Q: The target is a DnaJ family molecular chaperone from the Rhizobium/Agrobacterium group, possibly just one domain of it. Its site is mostly helical, with a short loop, and the binder is a nanobody.

Target sequence: MDLQRRKLKVLEAKAFETLDLSPDATPEEIRSRYKQRLKMHHPDANHGERNSEDELRASIDAHKILKLNGFC

Starting nanobody: QVQLVESGGGLVQPRGSLRLSCAASGFTVIDYITSWYRQAPGKEREMVSTIWPLDDDANYSDSVKGRFTISRDNAKNTVYLHMNSLKPEDTAVYYCNADGADGNPWGQGTQVTVSS

Co-folded model of the target and the binder:
């Protein structure tokens, strides 16, 4: 499916922005960036740093939006 | 309803092995961070191991590195903790947690007792 040509909804655009990805990103790029952001912001990966919790939740929410809408 | 159920705990001899299971329902474990924690009597809960979404990459606490292995079976929607070379200090209630799933669910825990 050629998802790159359809107009993005507001939530989809925000999800790509959250993951620091172009809307042209492939499903594999989206999955890889999601994993990278989770590892970067998870407290266990950051030795218990709590100021990453908002970034962790944002990353999870962005991935859910993109997955539900067929981008990955 | 999002739910986690731990099982596989029991009484084991030192240097023995156990496999703990964390069965999930209401969400798919491959998409979320799953961790095992443990809490011994009189101690704070501590992280044991974490498995990351989408691949088999994992982290371990220093106290269990080389002895414990976390894994995931996506067909059974279950995360495992394979515990080898068990020591009395591994005695604890073991909990699994799925970070990022609705409500960040915890299981009720499973008791592991290593005889001394």
């Amino acid at each position: 499916m050629d998802l790159q040509r359809r107009k993005l909804k507001v939530l989809e655009a925000k999800a790509f922005e959250t993951l620091d990805l172009s809307p042209d990103a492939t499903p594999e790029e989206i999955r890889s960036r999601y994993k990278q952001r989770l590892k970067m912001h998870h407290p266990d990966a950051n030795h218990g740093e709590r100021n990453s919790e908002d970034e962790l939740r944002a990353s999870i929410d962005a991935h859910k939006i993109l997955k539900l809408n067929g981008f990955c | 309803q999002v739910q986690l159920v731990e099982s596989g705990g029991g009484l084991v001899q030192p240097r023995g092995s156990l496999r703990l299971s964390c069965a999930a329902s209401g969400f798919t474990v491959i998409d979320y961070i799953t961790s095992w924690y443990r809490q011994a009597p009189g101690k704070e809960r501590e992280m044991v191991s974490t498995i990351w979404p989408l691949d088999d990459d994992a982290n371990y606490s220093d106290s269990v590195k080389g002895r414990f292995t976390i894994s995931r079976d996506n067909a059974k929607n279950t995360v495992y903790l394979h515990m080898n070379s068990l020591k009395p200090e591994d005695t604890a209630v073991y909990y699994c947690n799925a970070d990022g799933a609705d409500g960040n669910p915890w299981g009720q825990g499973t008791q592991v007792t290593v005889s001394s």

How are the variants judged?

A: Each is compared with the incumbent, the best design so far, from which it is made. All structures and outcomes are computed, not measured in an experiment. Numbering runs sequentially along each chain and follows no antibody scheme.

Q: What comes of the nanobody mutations D31E in CDR1 and L54W in CDR2, made together?

A: The starting design has no reliable placement on the target, so its contacts are unknown. Predicted binding is about unchanged, and the start remains the incumbent. The variant cannot be placed reliably either.

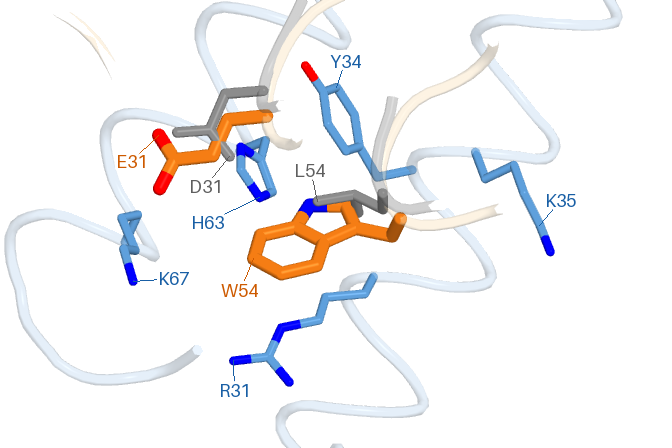
D31E and L54W near target Arg31, Tyr34, Lys35, His63 and Lys67, with old side chains gray, new ones orange and target residues blue. The close-ups each come from a single predicted structure, whose polar contacts are dashed; a bond that most other predictions lack is treated as absent in the text.

Q: And L54F alone?

A: Leu54 has no trustworthy contacts to compare. The mutation brings a large predicted gain and is carried forward. Phe54 nestles against target Arg31, Tyr34 and His63, whose flat side-chain groups probably suit an aromatic ring.

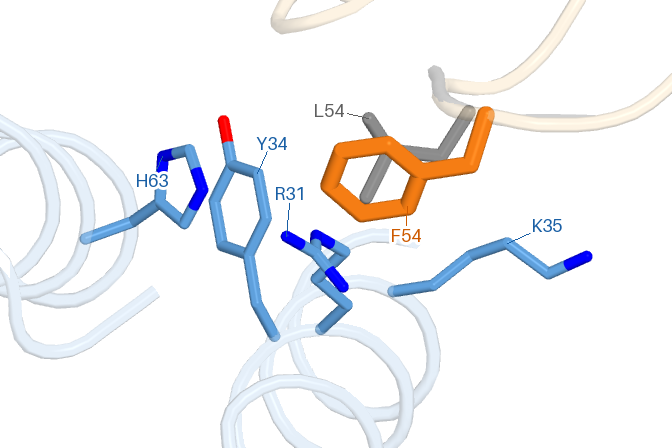
L54F with target Arg31, Tyr34, Lys35 and His63.

Q: What does D102G do in CDR3?

A: Asp102 forms a salt bridge with target Lys64. Replacing it is predicted to boost binding, so this variant becomes the incumbent. Gly102 makes no lasting contact, and binder Asn104 loses its hydrogen bond to target Arg57. The contacts do not explain the gain, though glycine may let the loop relax.

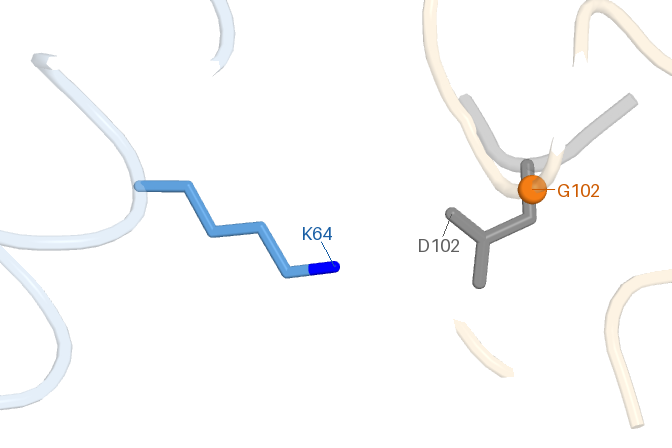
D102G with target Lys64.

Q: How about D99R in the same loop?

A: Asp99 hydrogen-bonds to target His42. The prediction is essentially level, and the incumbent stays. Arg99 lies against target Pro43 and Leu56 and forms a salt bridge with Glu53, perhaps just repaying the lost bond.

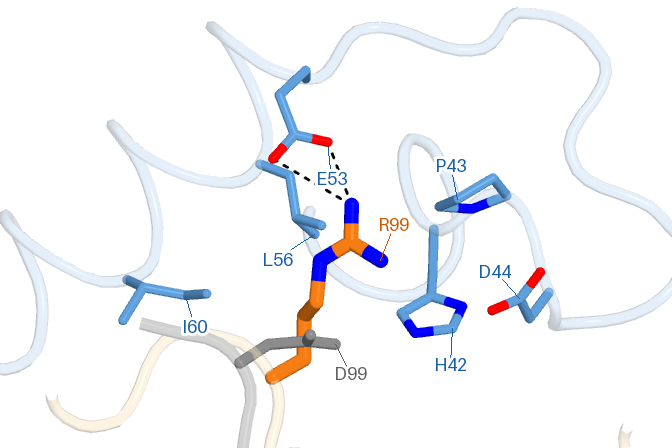
D99R with target His42, Pro43, Glu53 and Leu56.

Q: What happens with F54H?

A: Phe54 rests on target Arg31, Tyr34 and His63. Histidine is predicted to diminish binding sharply. It contacts target Lys35 instead, including through a backbone hydrogen bond, while binder Asp57 loses its salt bridge to that lysine. A smaller, more polar ring seems a poor fit for the original patch.

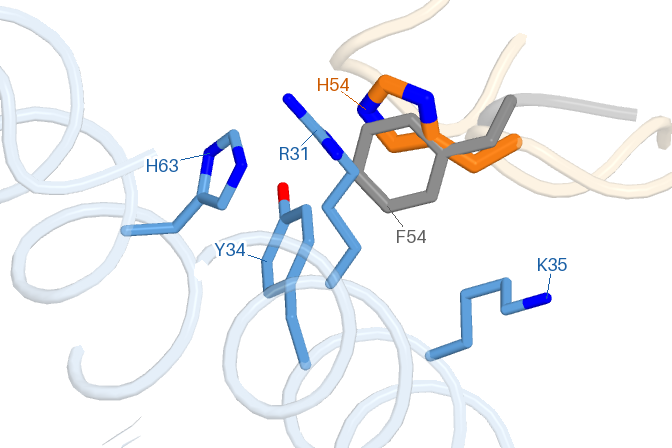
F54H with target Arg31, Tyr34, Lys35 and His63.

Q: And S35D in CDR1?

A: Binder Ser35 only grazes target His42. Predicted binding hardly moves, so serine stays. Asp35 gains a hydrogen bond to that histidine, possibly offset by the cost of taking a charge out of water.

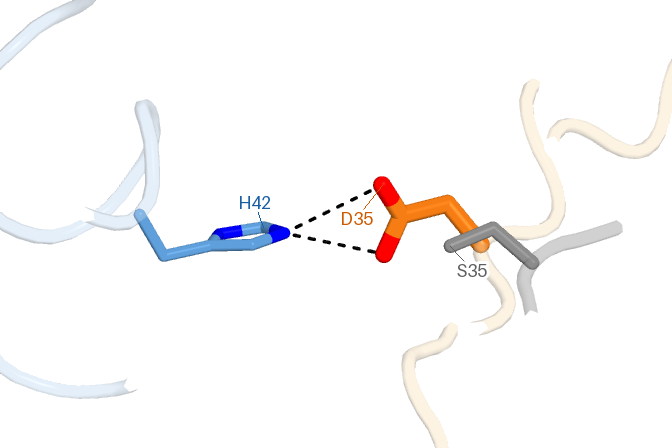
S35D with target His42.

Q: What about the charge reversal D57R in CDR2?

A: Binder Asp57 leans on target Lys35 and forms salt bridges with both it and Lys39. The result is a large predicted loss. The arginine puts positive charge near Lys39, so repulsion probably replaces attraction.

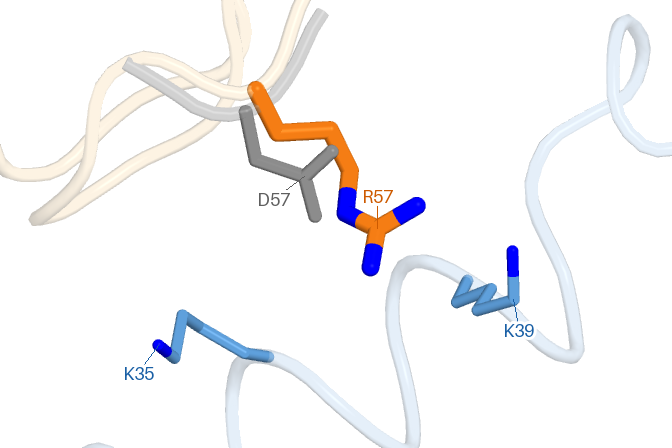
D57R with target Lys35 and Lys39.

Q: How does D31E fare by itself?

A: Binder Asp31 has a backbone hydrogen bond to target Tyr34, sits against His63 and Lys67, and forms a salt bridge with Lys67. Glutamate is predicted to diminish binding greatly. Those contacts all persist, and binder Asp55 adds packing against target Lys35, so the contacts leave the loss unexplained.

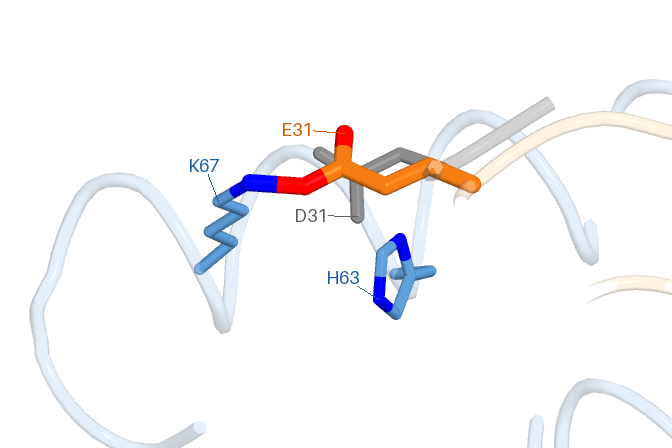
D31E with target His63 and Lys67.

Q: What if W52Y and F54D are combined in CDR2?

A: Trp52 covers target Leu38, Lys39 and His42, while Phe54 meets Arg31, Tyr34 and His63. The pair causes a large predicted loss, and the nanobody no longer has a dependable placement. Reduced nonpolar surface is a plausible cause, but this variant cannot apportion the blame.

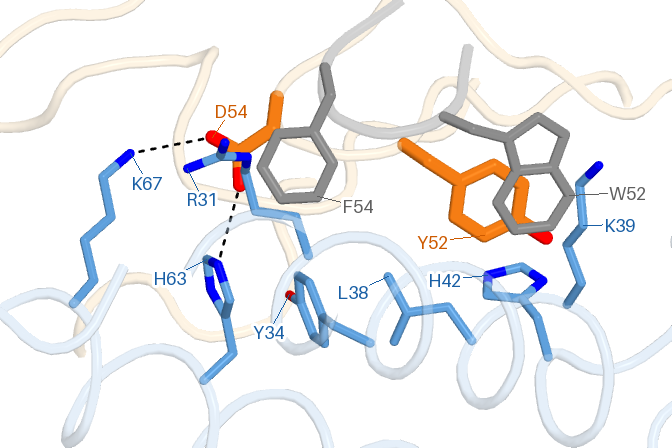
W52Y and F54D with target Arg31, Tyr34, Leu38, Lys39, His42 and His63.

Q: And Y32W in CDR1?

A: Tyr32 lies against target Ile60. Tryptophan gives a predicted loss. It still touches Ile60, and binder Asp99 adds packing on target His42, so no clear cause emerges from the contacts.

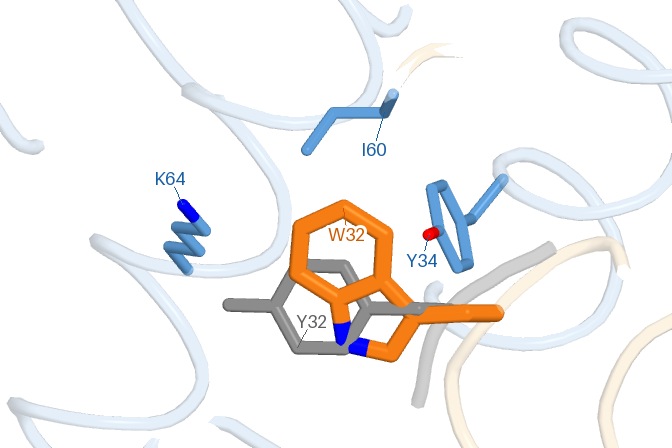
Y32W with target Tyr34, Ile60 and Lys64.

Q: What does F54D do alone?

A: It removes the ring that meets target Arg31, Tyr34 and His63, and the predicted loss is large. Asp54 keeps only Arg31, now with a salt bridge, and binder Asp57 loses its bridge to target Lys35. As with histidine, a polar contact apparently cannot replace the phenyl ring's broad packing.

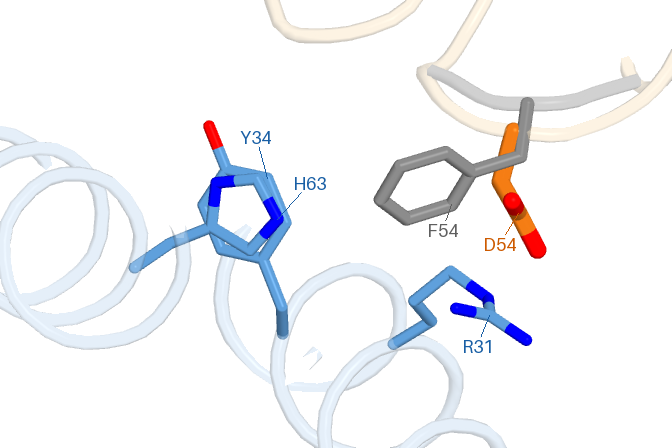
F54D with target Arg31, Tyr34 and His63.

Q: How about D55E next door?

A: Asp55 forms a salt bridge with target Lys35. Lengthening it is predicted to diminish binding. Glu55 retains the bridge, so the reason is uncertain, although a more flexible side chain may cost more to hold still.

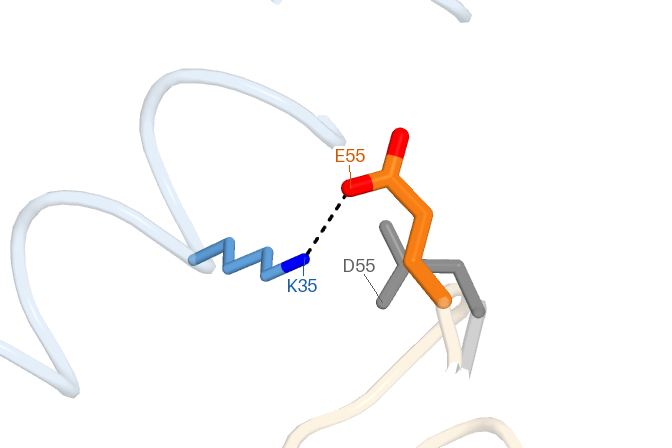
D55E with target Lys35.

Q: What follows from I33F in CDR1?

A: Ile33 fits against target Leu38 and His42. A large predicted loss follows, with no reliable docking arrangement. The rigid ring may be too bulky for that space.

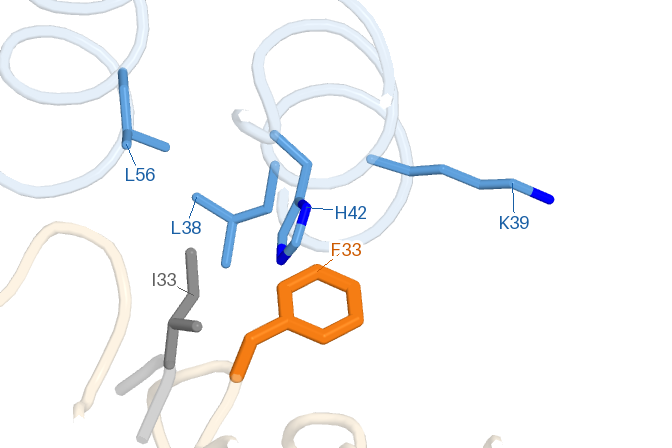
I33F with target Leu38, Lys39, His42 and Leu56.

Q: And D99R together with G100F?

A: Asp99 hydrogen-bonds to target His42, and Gly100 just brushes Ile60. The pair yields a predicted gain, and both enter the incumbent. Arg99 again meets target Pro43, Leu56 and Glu53. Binder Phe100 and Ala101 make backbone hydrogen bonds to target Arg57, and Ala101 settles against Lys64. Since D99R alone is neutral, G100F appears necessary, perhaps by shaping the backbone. Whether it would help without Arg99 is unknown.

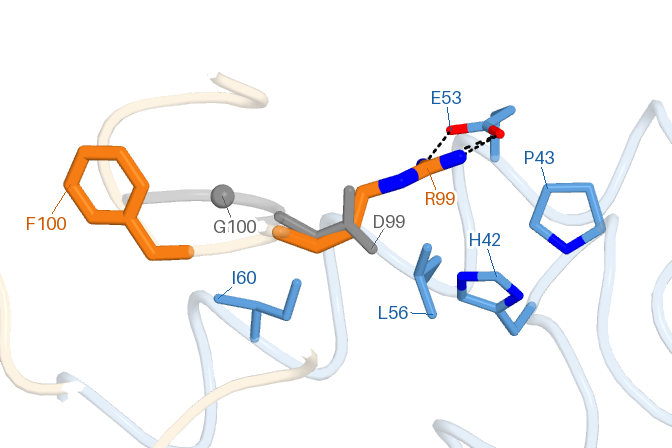
D99R and G100F with target His42, Pro43, Glu53, Leu56 and Ile60.

Q: What is the effect of D55N?

A: Asp55 pairs with the charge of target Lys35. No appreciable change is predicted, and aspartate stays. Asn55 hydrogen-bonds to the same lysine, suggesting that a short polar side chain is enough here.

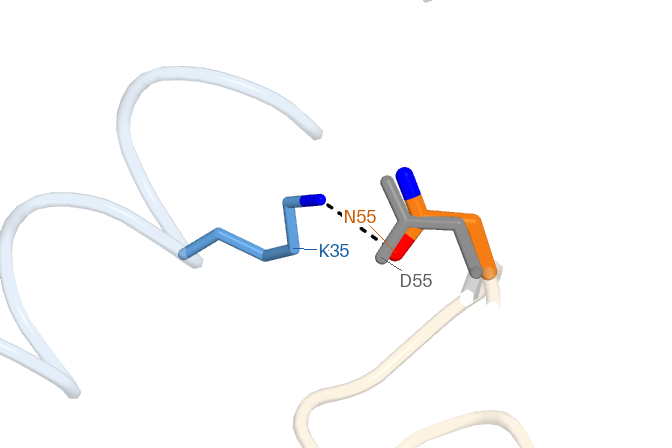
D55N with target Lys35.

Q: And G103D in CDR3?

A: Gly103 makes only glancing contact with target Arg57. The mutation is predicted to diminish binding. Asp103 finds no stable partner, both backbone bonds to target Arg57 vanish, and binder Arg99 leaves target Pro43. New packing of binder Asp57 on target Lys35 and binder Phe100 on target Lys64 apparently fails to compensate. Glycine may permit the loop shape those bonds require.

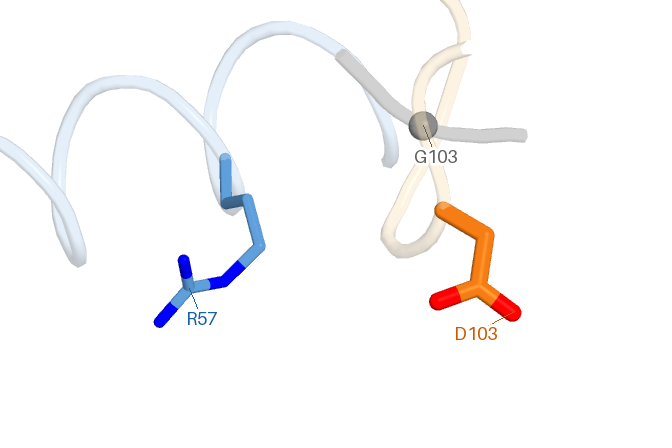
G103D with target Arg57.

Q: What about P53V in CDR2?

A: Pro53 sits against target Tyr34 and Leu38. Valine brings a predicted loss. It keeps both contacts and adds target Lys35, but binder Trp52 loses its packing on that lysine. Proline's rigidity probably helps position its neighbours.

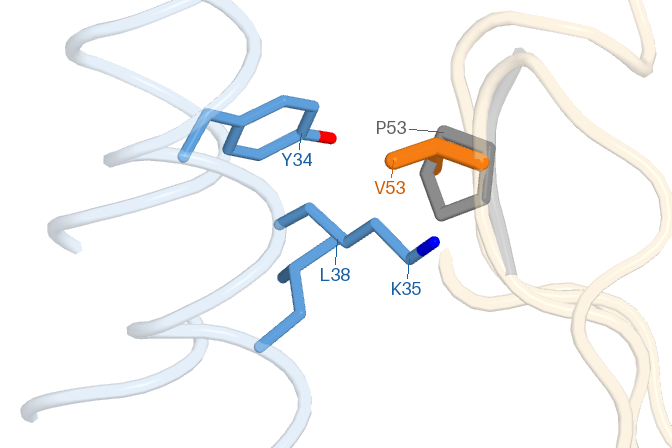
P53V with target Tyr34, Leu38 and Lys35.

Q: Which design comes out best overall?

A: The one carrying L54F, D99R, G100F and D102G. It shows a large predicted gain over the start, and its interface is modelled with confidence.

Its sequence: QVQLVESGGGLVQPRGSLRLSCAASGFTVIDYITSWYRQAPGKEREMVSTIWPFDDDANYSDSVKGRFTISRDNAKNTVYLHMNSLKPEDTAVYYCNARFAGGNPWGQGTQVTVSS

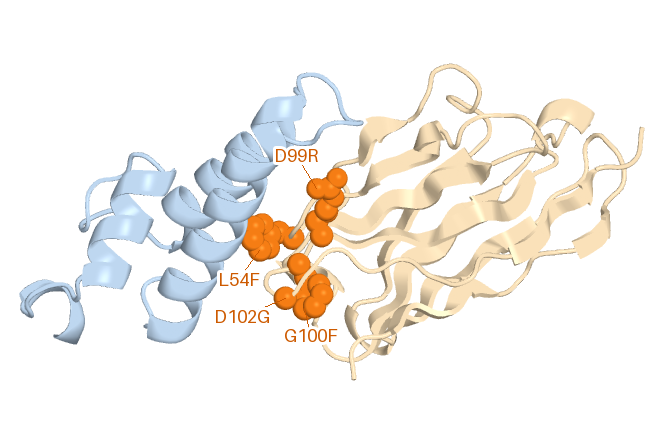
The whole final complex, with the target pale blue, the binder pale orange and side chains that differ from the start as orange spheres.

Q: So what does this target want from a binder?

A: The predictions favor nonpolar packing bordered by short acidic side chains. In CDR2, that means Phe54 against target Arg31, Tyr34 and His63, with Trp52 and Pro53 around target Leu38. Binder Asp57 pairs with target Lys35 and Lys39, while position 55 accepts aspartate or asparagine. In CDR1, they favor Asp31 by target Lys67, Tyr32 on target Ile60, and Ile33 on target Leu38 and His42.

In CDR3, they favor Arg99 reaching target Glu53 in combination with Phe100, backbone bonds to target Arg57, and glycines at 102 and 103. Framework Tyr37 and Met47 touch target Asp44, though no variant tests them.

The changes to avoid, by these predictions, are histidine or aspartate at binder position 54, positive charge at 57, longer acids at 31 or 55, bulkier residues at 32 or 33, valine at 53 and aspartate at 103. An added salt bridge or hydrogen bond does not by itself ensure a predicted gain.